# A nanobody on the L64–W65 face of an ArsR-family regulator

Target, an ArsR-family transcriptional regulator from bacteria: MSKEEKIMTLHPQGKAGVNILKRRYDFIKDFFLKIVQEHGTITFEKLGDMAVDQLTESFDGKVLWYIVTVKLDLEVRGIIERIPKTSPHQLRMKN

Starting binder, a nanobody: EVQLLESGGGLVQPGGSLRLSCAASGRTFGIKAYAWFRQAPGKERELVSEIYSRGKINYADSVKGRFTISRDNSKNTLYLQMNSLKPEDTAVYYCNAFRIGDDGFTEYWGQGTLVTVSS

## The site

No laboratory measurements lie behind this account: the structures and the effects on binding are all computational predictions. Residues are numbered sequentially along each chain.

The target's site is mostly helical. Its nonpolar center is built from F44, V52, L64, W65 and V68. Acidic residues E45, D49, D53 and E57 line one side, and basic K62, K71 and R82 lie elsewhere on the surface.

In the starting model, binder residues F98, I100 and F105 (CDR3) and Y52 (CDR2) covered the nonpolar center. Binder K32 (CDR1) and R54 (CDR2) formed salt bridges with the target's acids, while binder E50 and E107 paired with target K62.

## The CDR3 tip and the ring at position 52

The first candidate combined three swaps: R54A, D102V and F105W. R54 had formed salt bridges with target D49 and D53, D102 had hydrogen-bonded to K71 and H89, and F105 had rested against W65 and V68. In the triple variant, the binder's predicted hold on the target was weaker, so the starting design remained the working design. A54 reached nothing, V102 made only slight contacts, and W105 kept both of its predecessor's partners. Losing the charged contacts to D49 and D53 may have contributed, but the three effects cannot be separated.

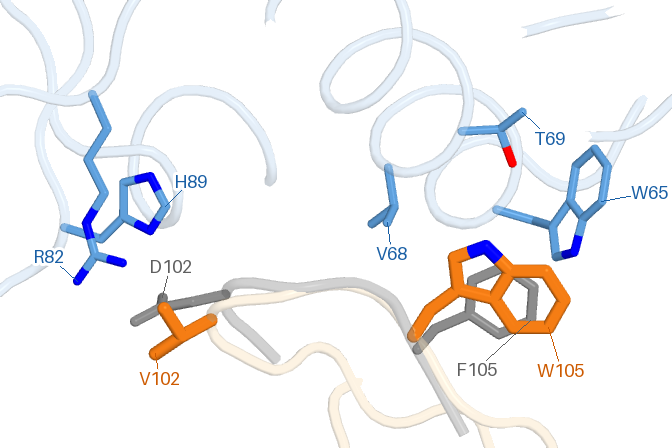
Close-up of D102V and F105W with target residues W65, V68, R82 and H89; old side chains are gray, new ones orange and target residues blue. Dashes in these pictures mark polar contacts in a single prediction; the text goes by what most predictions agree on, which may be fewer bonds.

The next candidate, F105H, changed the same aromatic position alone, where F105 touched target W65 and V68. In terms of predicted binding, F105H was neither a gain nor a loss relative to the working design, and it was not carried forward. H105 stayed against both residues and added a hydrogen bond to W65, while binder N96 lost its hydrogen bond to K62. Histidine is also a flat aromatic ring, which may be why it was tolerated.

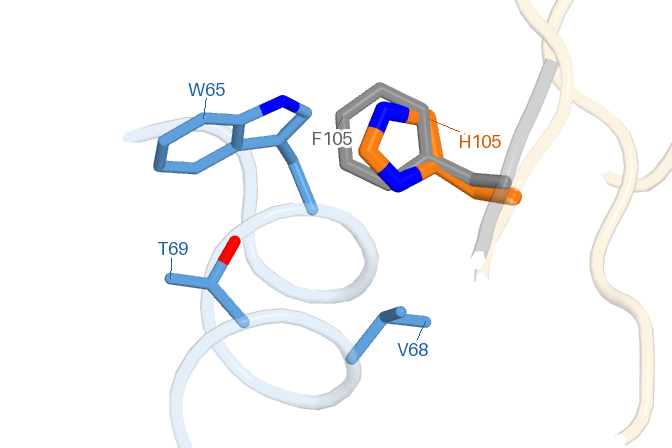
Close-up of F105H with target residues W65, V68 and T69.

Y52F removed a single hydroxyl group. Y52 had lain against target V52 and L64 and hydrogen-bonded to the backbone of V63. The verdict on this variant was stabilizing for binding, as predicted, and Y52F entered the working design. F52 kept both nonpolar contacts but lost the hydrogen bond. Nearby, binder K56 gained a hydrogen bond to the backbone of D53, and E50 lost its salt bridge with K62. A plausible reading is that a purely nonpolar ring suits this greasy spot better than one carrying a hydroxyl.

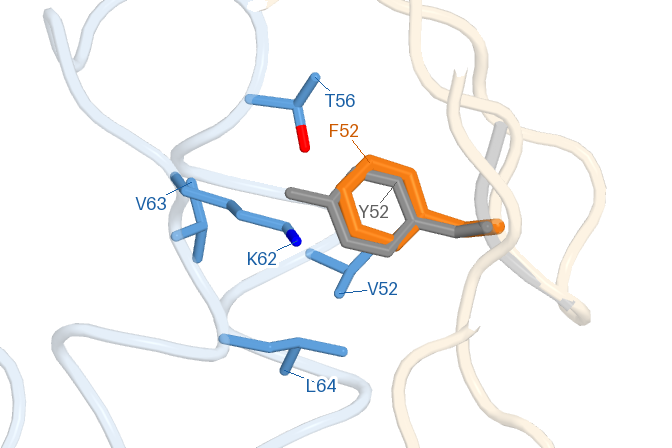
Close-up of Y52F with target residues V52, T56, K62, V63 and L64.

G104S put a small polar side chain where G104 had made only slight contact with target V68 and L72. Bottom line on G104S: poorer predicted binding, and the swap was dropped. S104 kept a faint contact with V68 and none with L72. A hydroxyl beside nonpolar residues may be unwelcome, though contacts this slight do not really explain the result.

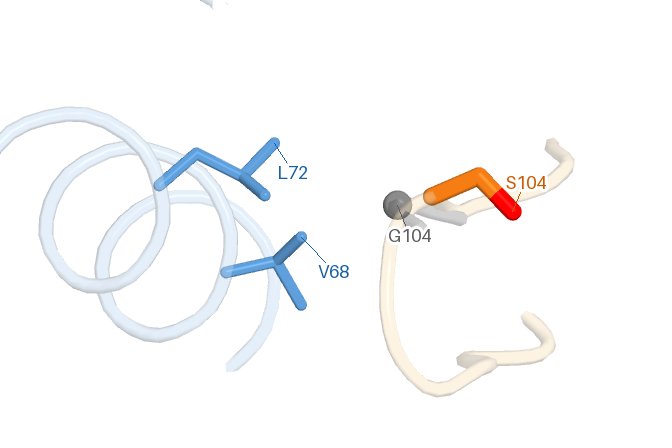
Close-up of G104S with target residues V68 and L72.

## The acidic side and the K62 corner

K32R exchanged one positively charged side chain for another. K32 had formed a salt bridge with target E45. In the K32R variant, the binder's hold on the target was predicted to be stronger, and the swap was carried forward. R32 formed its salt bridge with D49 instead. Arginine can make more hydrogen bonds than lysine, which may help among these acids, but trading one salt bridge for another does not by itself account for the gain.

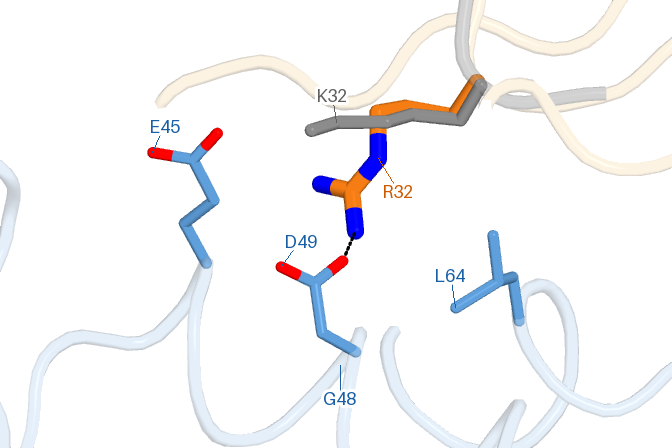
Close-up of K32R with target residues E45, G48, D49 and L64.

R54W tested a large aromatic residue at a position where R54 formed salt bridges with target D49 and D53. In terms of predicted binding, R54W was a large step backward from the working design, and it was set aside. W54 lay against D49 and V52 but had no salt bridge to offer. The likely cost was the loss of a polar, charged partner for the two acids, which added bulk did not replace.

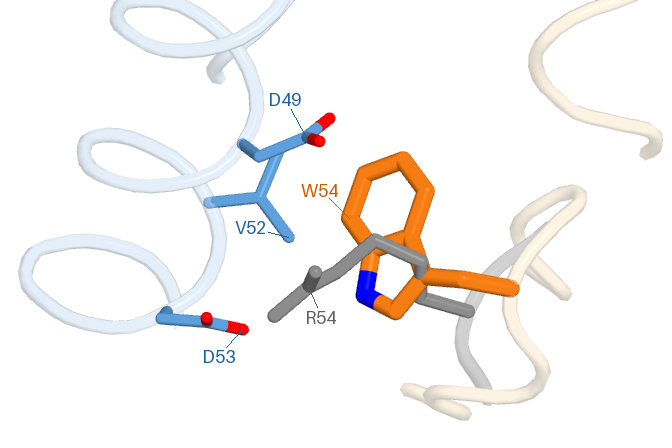
Close-up of R54W with target residues D49, V52 and D53.

N58D introduced a negative charge where N58 touched target T56. The verdict on this variant was neutral for binding, as predicted, and the working design stayed unchanged. D58 held the same contact with T56, which fits the absence of any clear effect.

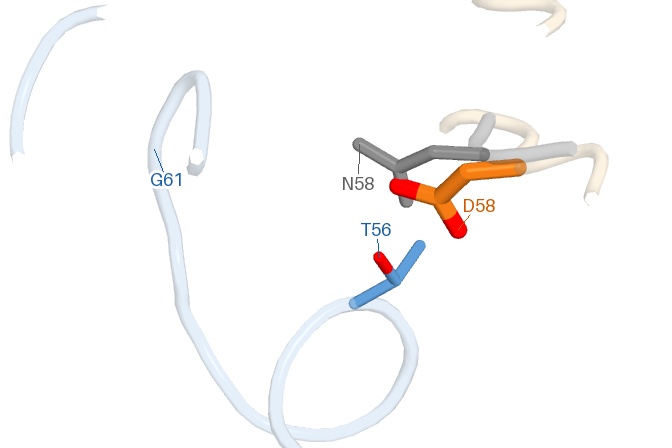
Close-up of N58D with target residues T56 and G61.

E50D kept the negative charge but shortened the side chain. E50 had been resting against target K62. Bottom line on E50D: poorer predicted binding, and E50 was retained. D50 made no lasting contact with the target. The simplest inference is that aspartate was too short to reach the surface here.

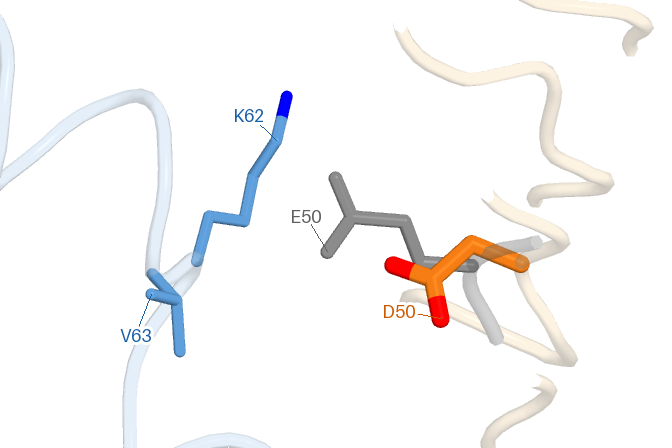
Close-up of E50D with target residues K62 and V63.

## The CDR2 rim and its neighbors

Another triple candidate joined F52L, R54G and D102Y. F52 had covered target V52 and L64, R54 had held D49 and D53 through salt bridges, and D102 had hydrogen-bonded to R82 through its backbone. In this variant, the binder's predicted hold on the target was far weaker, and none of the swaps was kept. L52 touched only V52, G54 touched nothing, and Y102 lay against R82. Binder K56 gained a salt bridge with D53, but I100 lost its contact with L64. The model suggests a thinner nonpolar contact and a lost charged one, without showing which swap did the most harm.

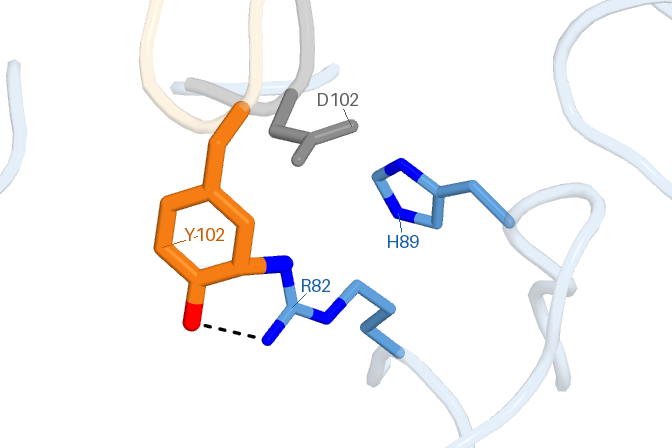
Close-up of D102Y with target residues R82 and H89.

The following candidate brought together R54N, N58H and F105H. Before the change, R54 formed salt bridges with target D49 and D53, N58 touched T56, and F105 sat against W65 and V68. In terms of predicted binding, the trio was an improvement over the working design, and all three swaps were carried forward. N54 stayed against D49 and hydrogen-bonded to D53, H58 kept T56, and H105 touched and hydrogen-bonded to W65. Binder R32 also gained a hydrogen bond to the backbone of E45. Asparagine's polarity may have preserved enough of the link to the acids. F105H alone had been neutral in an earlier background, but the gain still cannot be assigned to any one swap.

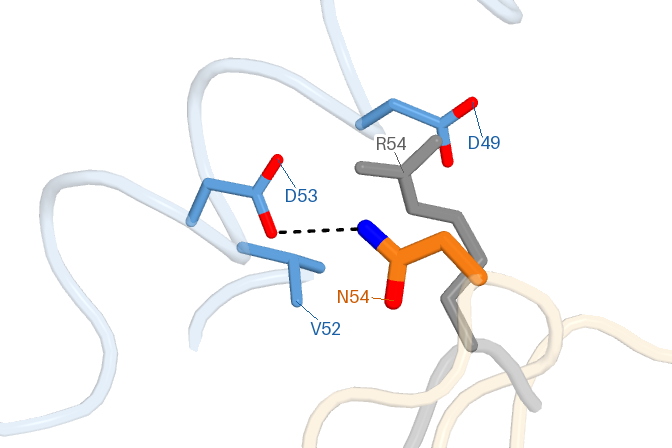
Close-up of R54N with target residues D49, V52 and D53.

I57R placed a long, positively charged side chain where I57 had only grazed target E57. The verdict on this variant was neutral for binding, as predicted, and I57 stayed. R57 made the same slight contact and formed no salt bridge despite the opposite charges, consistent with a position at the margin of the interface.

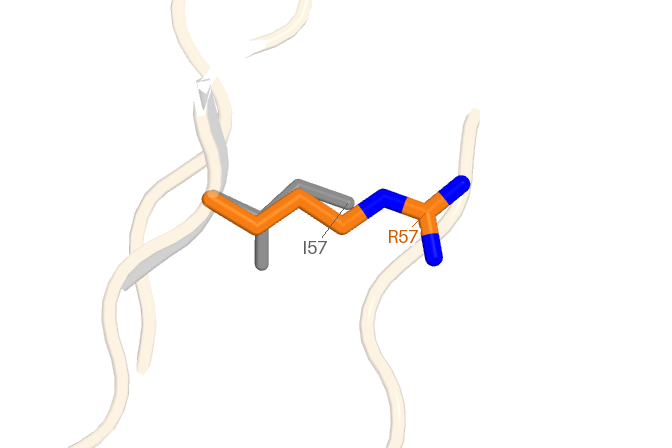
Close-up of I57R, with no target residue close enough to be drawn.

E50R reversed the charge at a position where, by now, E50 made only slight contact with target K62. Bottom line on E50R: improved predicted binding, and the swap joined the working design. R50 hydrogen-bonded to the backbone of G61. Binder L47 moved against G61, F52 gained contact with V63, and H58 hydrogen-bonded to the backbone of D60. Salt bridges from binder K56 to E57 and from E107 to K62 disappeared. The longer arginine probably helped by reaching the target's loop, even with a like-charged lysine nearby.

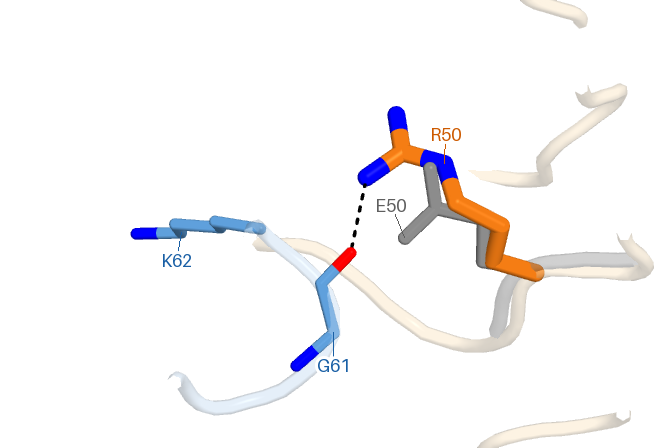
Close-up of E50R with target residues G61 and K62.

## The nonpolar center and its borders

A33W replaced a very small CDR1 side chain with the largest one. A33 had made slight contact with target L64. In the A33W variant, the binder's predicted hold on the target was far weaker, and A33 was kept. W33 lay against K62 and L64, but binder R32 lost its contacts with E45 and L47 lost G61. The added bulk probably pushed neighboring residues out of favorable positions.

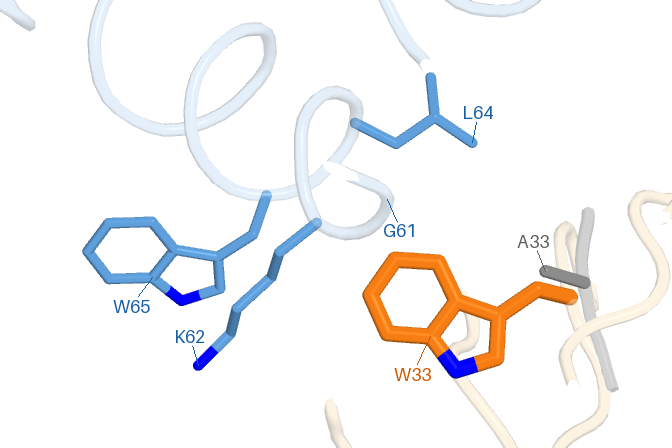
Close-up of A33W with target residues G61, K62, L64 and W65.

D103L swapped a charged side chain for a nonpolar one where D103 lightly touched target H11, Q13 and L72. In terms of predicted binding, D103L was neither a gain nor a loss relative to the working design, which was left as it stood. L103 added a faint contact with P12, while neighboring D102 lost its hydrogen bonds to K71 and H89. The contacts do not show what offset that loss, unless those bonds counted for little.

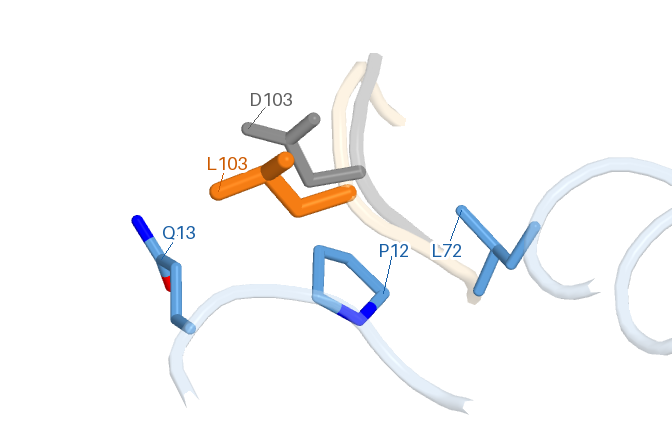
Close-up of D103L with target residues P12, Q13 and L72.

F52G removed the whole side chain at a position where F52 touched target V52, T56, V63 and L64. The verdict on this variant was strongly destabilizing for binding, as predicted, and F52 remained. The model no longer settled on a reliable placement of the binder, so there were no new contacts to interpret. Glycine has no side chain to cover the nonpolar surface, which is the probable reason.

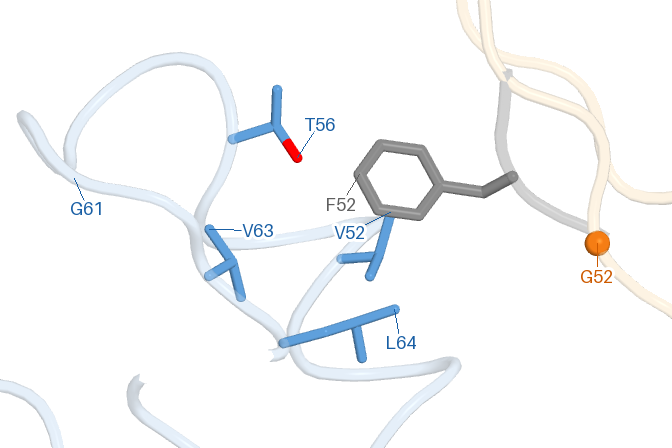
Close-up of F52G with target residues V52, T56, G61, V63 and L64.

F98L kept a nonpolar side chain but removed its aromatic ring. F98 had rested against target L64 and W65. Bottom line on F98L: poorer predicted binding, and F98 was retained. L98 still met L64 but no longer W65, and binder I100 lost F44, although H105 regained a hydrogen bond to W65. Leucine probably covered the aromatic W65 less well than phenylalanine had.

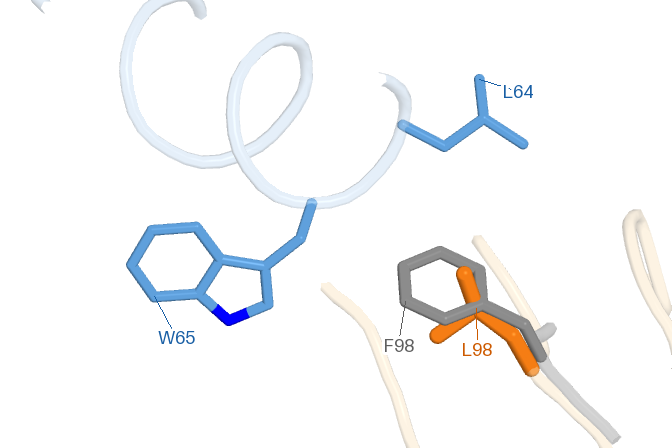
Close-up of F98L with target residues L64 and W65.

## The design that emerged

The best design overall was the one reached with E50R. It carries K32R, E50R, Y52F, R54N, N58H and F105H, and its predicted binding is far better than the starting design's.

Final binder: EVQLLESGGGLVQPGGSLRLSCAASGRTFGIRAYAWFRQAPGKERELVSRIFSNGKIHYADSVKGRFTISRDNSKNTLYLQMNSLKPEDTAVYYCNAFRIGDDGHTEYWGQGTLVTVSS

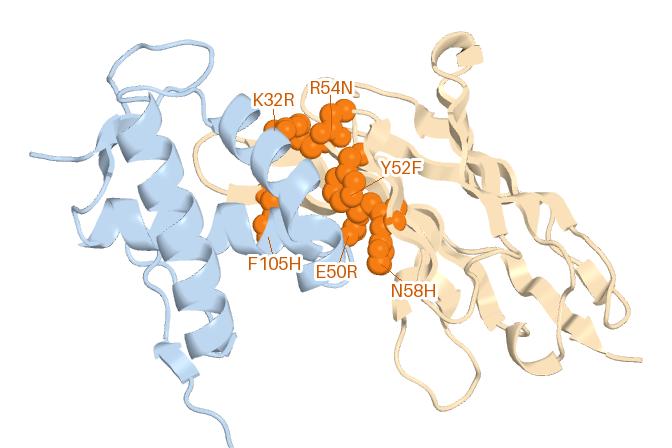
The whole final complex, with the target pale blue, the binder pale orange and the side chains that differ from the start shown as orange spheres.

## What this target wants from a binder

The predictions favor an aromatic, nonpolar core. Binder position 52 should carry phenylalanine: tyrosine was somewhat poorer, glycine was ruinous, and leucine fared badly, though only alongside other swaps. Position 98 also favors phenylalanine over leucine, against target L64 and W65. Position 105 accepts phenylalanine or histidine, while tryptophan was never tested alone.

Around that core, the predictions favor polar or positive groups facing the target's acids. Arginine beat lysine at position 32. Position 54 needs a polar side chain that can engage D49 and D53. Arginine and asparagine both did so, but asparagine's advantage was never isolated, nor was that of histidine at position 58. At position 50, reach seems to matter more than charge: arginine improved on glutamate, while the shorter aspartate was worse.

The predictions advise against bulk at position 33, tryptophan at position 54 and even a serine at position 104. Positions 57 and 103 tolerated the swaps tried, so they offer little leverage. The hydrogen bonds from D102 deserve caution too, since losing them in D103L carried no clear predicted cost.